# Nanobody swaps against a Marsarchaeota nucleotidyl transferase domain protein

The target was a polymerase nucleotidyl transferase domain-containing protein from Candidatus Marsarchaeota, possibly represented here by a single domain. Its site combined helices, loops and part of a sheet, with both charged and nonpolar side chains.

Target sequence: MEPLRTLKTLKAWRSLVDTIKTELKEHFEEMYVYGSVLTGRLTGSSDIDVILVCTNCNVTQAKIMAYQIIEKKIGYENSLLFDITVIKYENKHKPPYLWLLKGAQRIF

Starting nanobody (VHH) sequence: QVQLQESGGGLVQPGGSLRLSCAASGFTFKKSADSWVRQAPGEGREWVSTIITPIDETYYADSVKGRFTIARDNVKNTLYLLMDSLKSDDTAVYYCARQPIDDPDNEYWGQGTQVTVSS

Structure prediction before any mutation:
């Protein structure tokens, strides 16, 4: 993977998120971004850290579906930059997600 | 096989210090919520502190804030709790708990290490 190309794409992370968020909203209650893309302290090994919140889902299958949606919308190479975590709604109000989400940027 | 092993507990006088360690084997978490939880005799478990990787944010219970410091050594894959200004109320079994961010239902717990603060 080319570090300079990856870093340029990571700096444009909001554009990638805007592209995928509409279809993700059809399947998930909430979407958050956290981690190094928010601080701007990016390296070639950084990724776009995402938490998706669902109700009454199988989190493993929902994660697979999320990656399929992302790949469809922005292509395979860009999809590799995403690190997707799916949590159930009940867990968002409990540590550690309560604290993690407090510093995250809510997308929807 | 994932295993967590605490060490560093012992008997200490009030005002003393200890460093607890929690070594992990069989896995490496790149993104995790790592916690210390304690249980005094006859009491329920009490959350003490958490560090969240990769954001490197630390959180403390009010009862230990300013006295305890949580830290993580990613090279050694080890979680620490640096305990200063110990009080008798800190006497408990201390457990580490490590939870991958991307698997919220899958927590790993150690077996605990005893801390006793007594004159």
């Amino acid at each position: 993977m080319e570090p300079l190309r990856t870093l340029k794409t990571l700096k444009a992370w909001r554009s990638l998120v805007d592209t995928i968020k509409t279809e993700l909203k059809e399947h998930f209650e909430e979407m958050y971004v956290y981690g190094s893309v928010l601080t701007g302290r990016l390296t070639g090994s950084s990724d776009i850290d995402v938490i998706l919140v669902c109700t009454n889902c199988n989190v493993t299958q929902a994660k697979i579906m999320a990656y399929q949606i992302i790949e469809k919308k922005i292509g395979y190479e860009n999809s590799l930059l995403f690190d997707i975590t799916v949590i159930k709604y009940e867990n968002k109000h409990k540590p550690p997600y309560l604290w993690l989400l407090k510093g995250a940027q809510r997308i929807f | 096989q994932v295993q967590l092993q605490e060490s560093g507990g012992g008997l200490v006088q009030p005002g003393g210090s200890l460093r607890l360690s929690c070594a992990a084997s069989g896995f490496t978490f790149k993104k995790s919520a790592d916690s210390w939880v304690r249980q005094a005799p006859g009491e329920g478990r009490e959350w003490v502190s958490t560090i969240i990787t990769p954001i490197d944010e630390t959180y403390y219970a009010d009862s230990v804030k300013g006295r305890f410091t949580i830290a993580r050594d990613n090279v050694k894959n080890t979680l620490y709790l640096l305990m200063d200004s110990l009080k008798s109320d800190d006497t408990a079994v201390y457990y580490c708990a490590r939870q991958p961010i991307d698997d919220p239902d899958n927590e790993y717990w150690g077996q605990g290490t005893q801390v006793t603060v007594s004159s």

All structures and outcomes below were computed, and none was measured in an experiment. Residues are numbered sequentially along each chain, with no antibody scheme.

In the starting model, binder K31 faced the target's acidic D47, D49 and D83, while binder D102 paired with target K63. Residues from all three CDRs, along with framework W47, covered a largely nonpolar patch formed by target P96, Y97, W99 and L100. Each candidate was made from, and compared with, the baseline, meaning the best design up to that point.

## 1. A33E

A33E was predicted to destabilize the complex and was dropped. Binder A33, in CDR1, had rested against target P96, and with glutamate there the nanobody could not be placed reliably. A longer, charged side chain probably fitted poorly against the nonpolar proline ring.

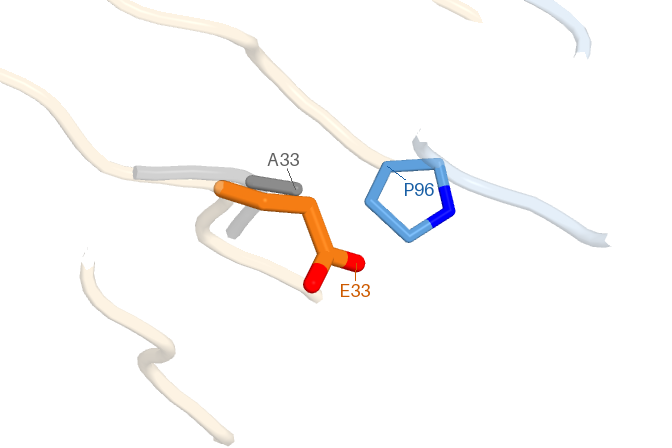
A33E beside target P96, with the old side chain in gray, the new one in orange and the target in blue. Each close-up shows one of several predicted models, with close polar atoms joined by dashes; the description keeps to bonds found in a majority of the models.

## 2. K31M

The CDR1 swap K31M gave a less stable predicted complex, so the baseline stood. Binder K31 had formed salt bridges with target D47, D49 and D83, and the candidate had no dependable binding arrangement. Methionine has much of lysine's length but no charge, which suggests that this acidic cluster needed a positive partner.

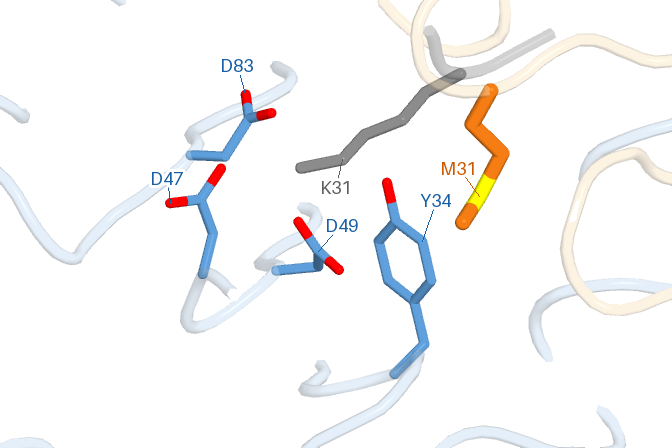
K31M with target Y34, D47, D49 and D83.

## 3. K31H/D102Y

Together, K31H/D102Y were predicted to destabilize the complex, and neither was kept. Histidine, shorter than lysine and mostly neutral, replaced the binder's partner for the acidic cluster. In CDR3, tyrosine removed the charge that had paired with target K63. Either loss could have hurt, but the modelled placement was too uncertain to show new contacts.

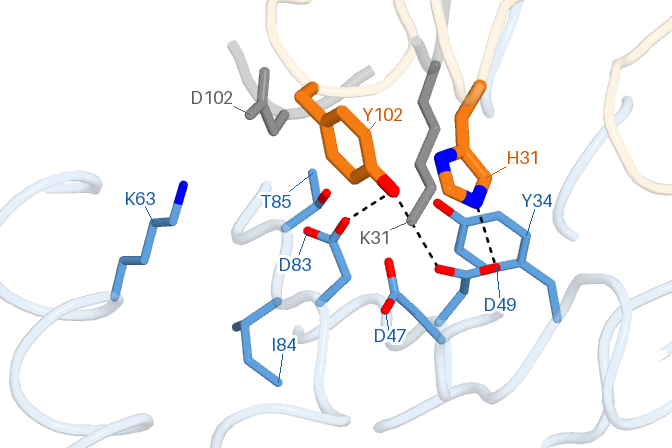
K31H/D102Y among target residues including D47, D49, K63 and D83.

## 4. I52V/I101P/D102R

Predicted stability fell with I52V/I101P/D102R, and the starting design remained the baseline. Binder I52 in CDR2 had touched target L100, while binder I101 lay against target T85, Y97 and L100 and hydrogen-bonded to Y97 through its backbone. Valine shortens the side chain, proline restricts the backbone and lacks an amide hydrogen, and arginine would bring a like charge toward target K63. No trustworthy arrangement emerged, and these possible causes could not be separated.

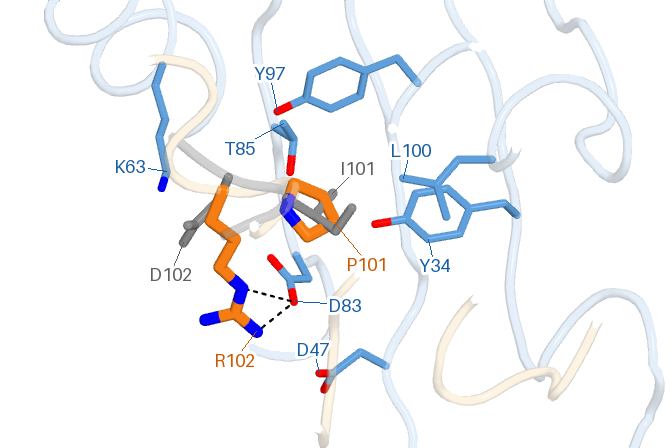
I101P/D102R with target residues including K63, T85, Y97 and L100.

## 5. T58P/Q99H

T58P/Q99H was predicted to stabilize the complex and became the baseline. In CDR3, binder Q99 had contacted only target P96, whereas histidine also reached P95 and W99. Binder position 58 in CDR2 had no consistent contact before or after. Elsewhere, binder K31 lost its salt bridge to target D47, and binder I101 its packing against target Y97. A flat ring against prolines and tryptophan was a plausible source of the gain, although this pair did not isolate it.

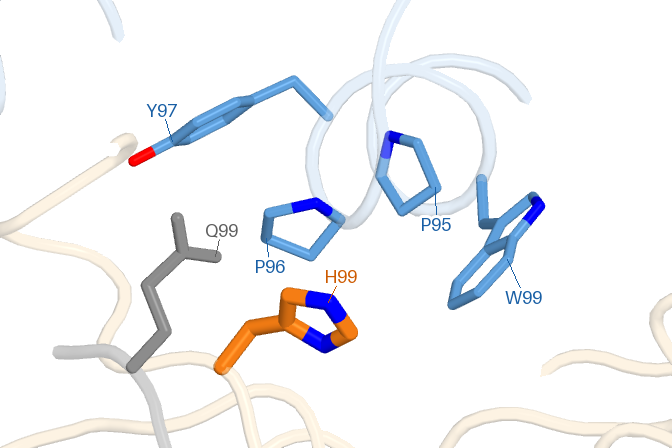
Q99H with target P95, P96, Y97 and W99.

## 6. Y59F

Y59F left predicted stability about the same and was not adopted. In this baseline, binder Y59 in CDR2 sat against target G103, and phenylalanine only grazed target L100 and G103. The tyrosine hydroxyl apparently contributed little.

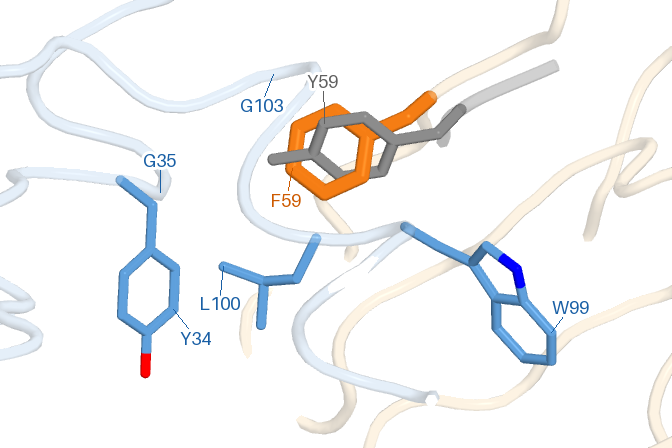
Y59F near target Y34, G35, W99, L100 and G103.

## 7. S35D/Y59W/D103S

The combination S35D/Y59W/D103S was predicted to destabilize the complex and was set aside. Binder S35 in CDR1 had lain against target W99, a contact that aspartate did not maintain. Tryptophan at binder position 59 only brushed target G103, and serine at binder position 103 lost a faint contact with target Y97. Binder K31 regained its salt bridge to target D47. A charge beside the target's tryptophan, or excess bulk in CDR2, may have outweighed that gain.

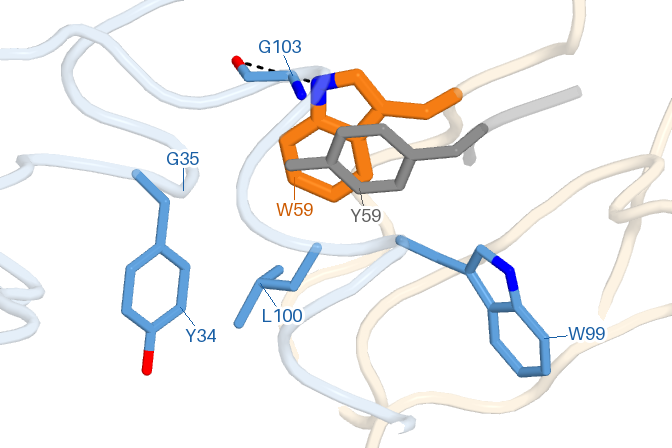
Y59W with target Y34, G35, W99, L100 and G103.

## 8. Y59I

On its own, Y59I stabilized the modelled complex, and it was carried forward. Isoleucine kept the contact with target G103 and added one with target L100. Other contacts appeared too: binder K31 hydrogen-bonded to target Y34, binder I52 met that same tyrosine, and binder W47 reached target K102. A compact, branched side chain seemed to fit here better than an aromatic ring, perhaps letting its neighbors settle closer.

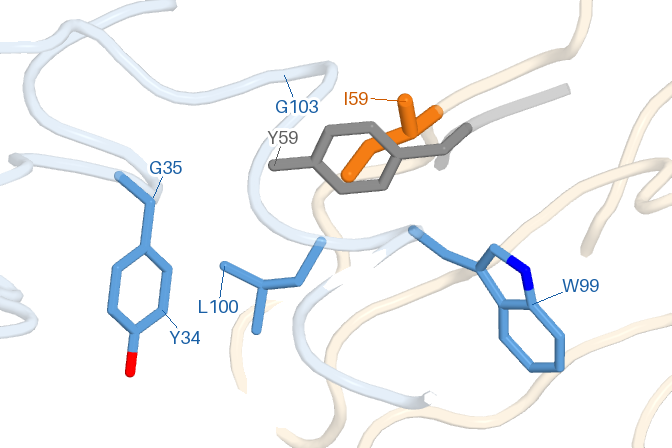
Y59I alongside target Y34, G35, W99, L100 and G103.

## 9. I59A/P104L

I59A/P104L was predicted to destabilize the complex severely, leaving the baseline unchanged. Binder I59 had contacted target L100 and G103, and binder P104 in CDR3 had rested against target N91 and Y97. The candidate could not be positioned with confidence. Alanine removes most of isoleucine's nonpolar surface and leucine releases proline's hold on the backbone, so either could have contributed.

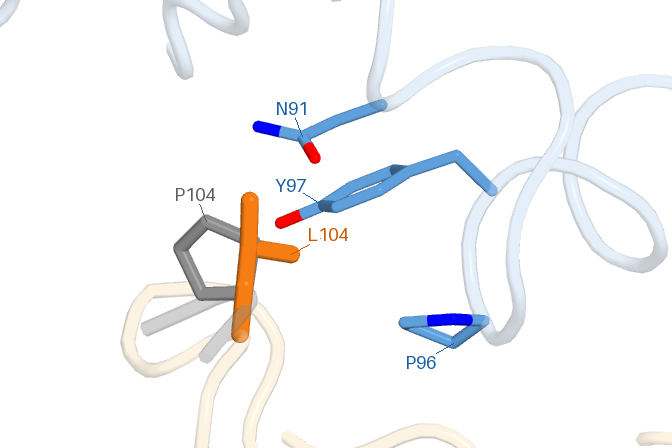
P104L with target N91, P96 and Y97.

## 10. K30R

With K30R the complex was predicted to be more stable, and arginine joined the baseline. Binder K30 in CDR1 had no lasting target contact, but arginine formed a salt bridge with target D83. Its longer reach and broad charged group probably made the acidic cluster easier to engage.

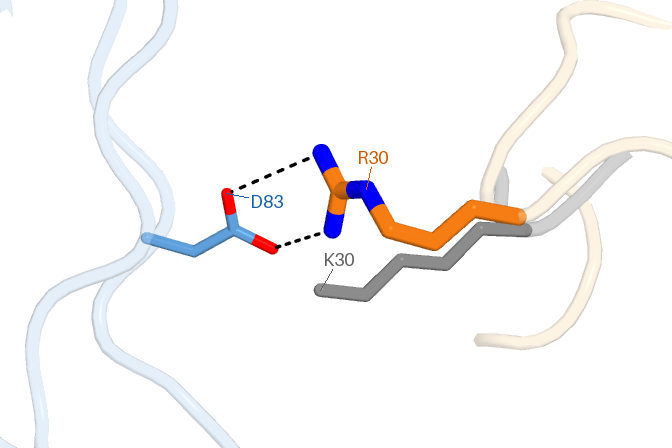
K30R beside target D83.

## 11. P100M

P100M made no appreciable difference to predicted stability, so proline stayed. Binder P100 in CDR3 had only skimmed target P96 and Y97, and methionine just skimmed Y97, suggesting that this position offered little packing. The salt bridge from binder R30 to target D83 disappeared without evident cost, so that bridge may not fully explain the benefit of arginine.

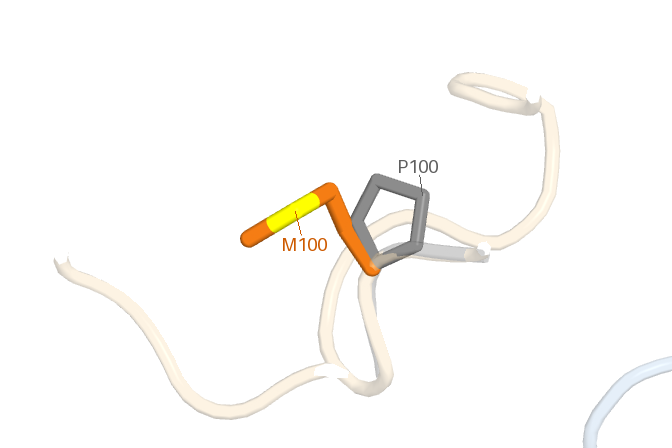
P100M, with no target residue close enough to be drawn.

## 12. I55N/P58D/H99Y

I55N/P58D/H99Y was predicted to stabilize the complex, and all three swaps were kept. In CDR2, binder I55 had made glancing contact with target Y34, G35, S36 and D49, whereas asparagine hydrogen-bonded to the G35 backbone. Binder position 58 lost a faint contact with target R41, and binder Y99 covered target P95, P96 and W99 as histidine had.

Elsewhere, binder K31 gained a salt bridge to target D47 and packing against D49 but lost its bond to Y34. Binder A33 replaced S35 against target W99, and binder R30 let go of target D83. No single swap could be credited.

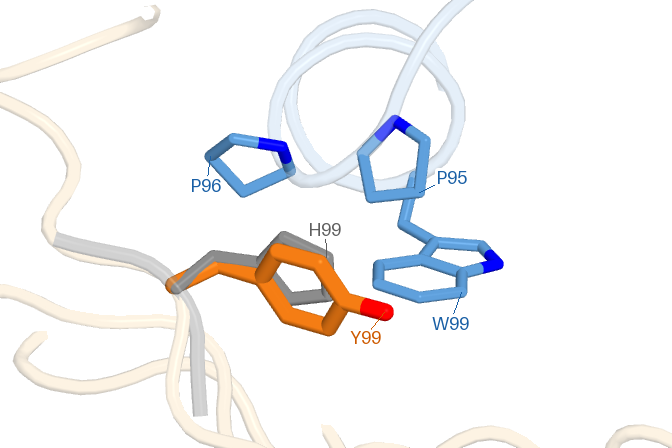
H99Y with target P95, P96 and W99.

## 13. Y99H

Reverting one swap, Y99H, left the predicted complex about as stable, and the baseline kept tyrosine. Both rings lay against target P95, P96 and W99. Binder S35 and V37 took over from A33 and T50 against target W99, and the bridge from binder R30 to target D83 returned. The rings seemed interchangeable, so the previous gain more likely came from the CDR2 swaps.

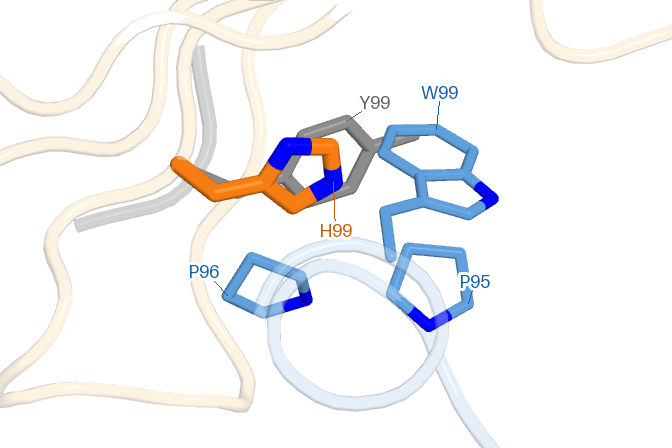
Y99H next to target P95, P96 and W99.

## 14. R30H/N55I/P104L

R30H/N55I/P104L destabilized the computed complex and was discarded. Binder position 30 had no persistent contact either way, and N55I exchanged the hydrogen bond to target G35 for simple packing. Binder L104 kept proline's contact with target Y97 and also reached V59, I87 and N91.

That broader contact came with new hydrogen bonds from CDR3 to target T85 and N91. However, binder D102 now sat near the like-charged target D83, binder D56 lost its salt bridge to target R41, and binder K31 and I101 lost some packing. These costs may have outweighed the added contact.

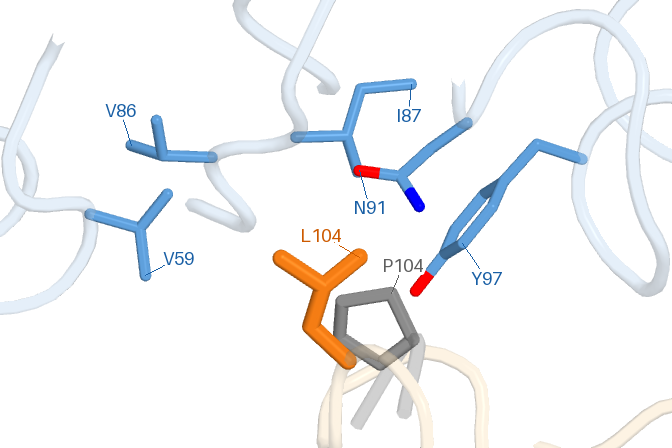
P104L among target V59, V86, I87, N91 and Y97.

## 15. Y99Q

The single swap Y99Q was predicted to destabilize the complex greatly, so tyrosine remained. Glutamine still touched target P95 and P96, and even hydrogen-bonded to the P95 backbone, but it lost target W99. The surrounding contacts shifted just as they had with the harmless Y99H. This pointed to the missing ring against target W99 as the likely cause.

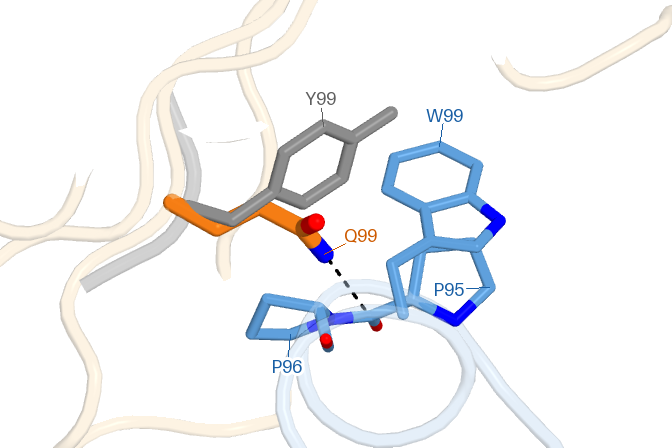
Y99Q with target P95, P96 and W99.

## 16. N55A/Y99H/P100D

Predicted stability rose with N55A/Y99H/P100D, which became the baseline. Binder A55 nestled against target G35 in place of the hydrogen bond, binder H99 preserved the ring contacts, and binder D100 stayed at the fringe of target P96 and Y97.

The nanobody also shifted on the target. Binder R30 regained target D83 while approaching the like-charged K63, and binder K31 recovered its bond to target Y34 but lost its D47 bridge and D49 packing. Since Y99H alone had been neutral, the gain probably involved one or both of the other swaps, though the contacts did not clearly explain it.

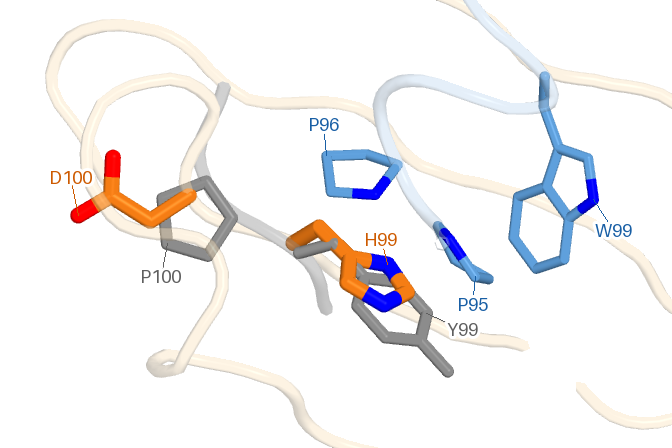
Y99H/P100D near target P95, P96 and W99.

## 17. E57K/I59Y

A large destabilization was predicted for E57K/I59Y, and neither CDR2 swap was retained. Lysine stayed against target G35 and T39 but lost glutamate's hydrogen bond to the G35 backbone. Tyrosine bonded to that backbone instead and kept target L100 and G103, but lost K102. Nearby, binder I52, A55 and D56 lost contacts with target Y34, G35 and R41, respectively. The bulkier ring may have unseated the loop, consistent with the earlier preference for isoleucine, but the charge reversal could also have been responsible.

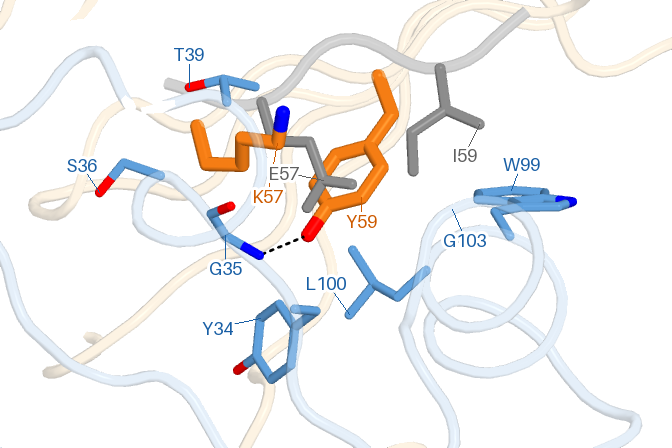
E57K/I59Y with target residues including G35, T39, L100 and G103.

## 18. I101Y

I101Y was predicted to destabilize the complex sharply and was rejected. Tyrosine preserved the backbone hydrogen bond to target Y97 and the contact with target L100, and added packing against target Y34 and Y97. However, binder K31 lost both its hydrogen bond to target Y34 and its salt bridge to D49. The large ring may have displaced CDR1 from the acidic cluster, a cost not offset by binder R30 moving away from target K63.

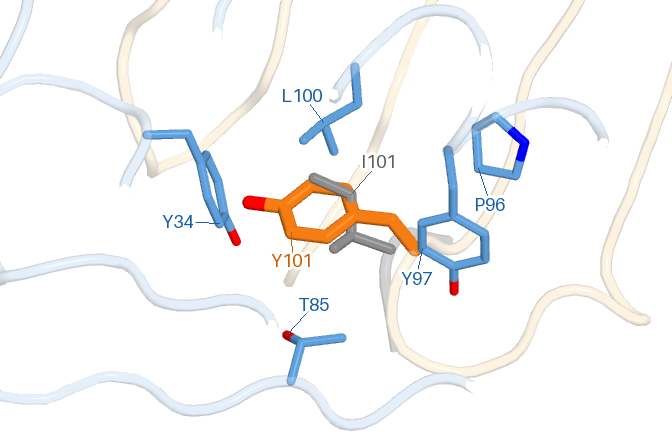
I101Y among target Y34, T85, P96, Y97 and L100.

## 19. D56Q

Predicted stability was essentially unchanged by D56Q, and the baseline kept aspartate. Glutamine at this CDR2 position gave up the salt bridge to target R41 but retained the backbone hydrogen bond to it. The charge therefore seemed dispensable in this setting.

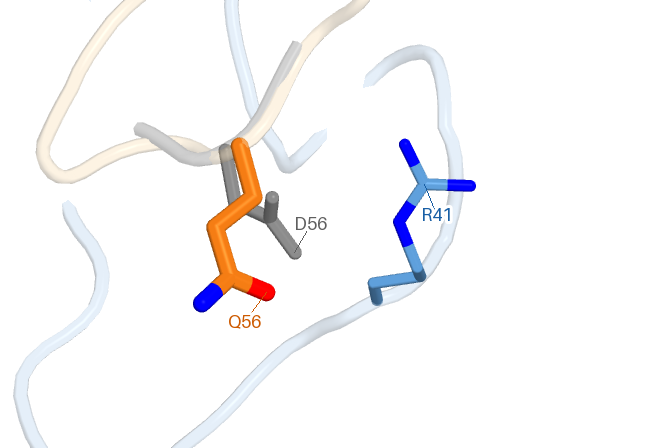
D56Q beside target R41.

## The final design and what the target favored

Candidate 16 was the best overall, with a predicted complex far more stable than that of the start. It differed from the starting nanobody by K30R/I55A/T58D/Y59I/Q99H/P100D.

Final nanobody sequence: QVQLQESGGGLVQPGGSLRLSCAASGFTFRKSADSWVRQAPGEGREWVSTIITPADEDIYADSVKGRFTIARDNVKNTLYLLMDSLKSDDTAVYYCARHDIDDPDNEYWGQGTQVTVSS

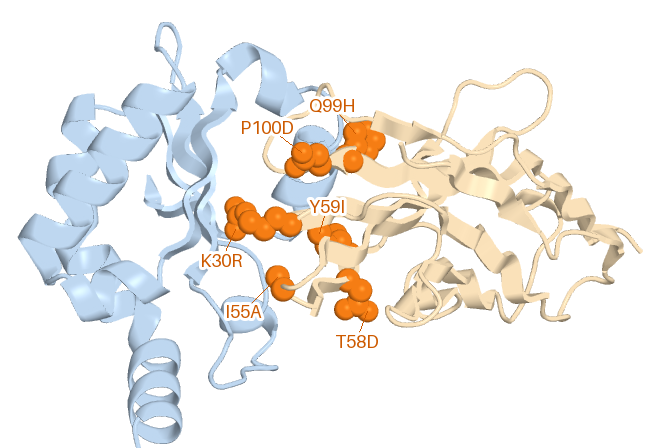
The whole final complex, with the target in pale blue, the binder in pale orange and side chains that differ from the start as orange spheres.

The final interface was modelled with confidence. At the target's nonpolar patch, the predictions favored a ring at binder position 99, either histidine or tyrosine, against target P95, P96 and W99. Binder S35, V37, W47 and W109 also surrounded that tryptophan. Beside target L100, isoleucine was preferred to tyrosine at both binder positions 59 and 101.

At the target's acidic cluster, the predictions favored positive charge in CDR1, with lysine at binder position 31 and arginine at 30. In CDR2, binder A55 and E57 lay against target G35, and binder D56 and D58 paired with target R41, although D56 could lose its charge. Binder position 100 made little contact and tolerated quite different side chains.

The predictions argued against glutamate at binder position 33, loss of the charge at 31, glutamine at 99 and tyrosine at 101. Positive residues at 57 or 102, aspartate at 35 and leucine at 104 were suspect, but were only tried alongside other swaps. Overall, they favored a binder that kept a ring against target W99 and a lysine at the acidic cluster, with compact nonpolar side chains around target L100.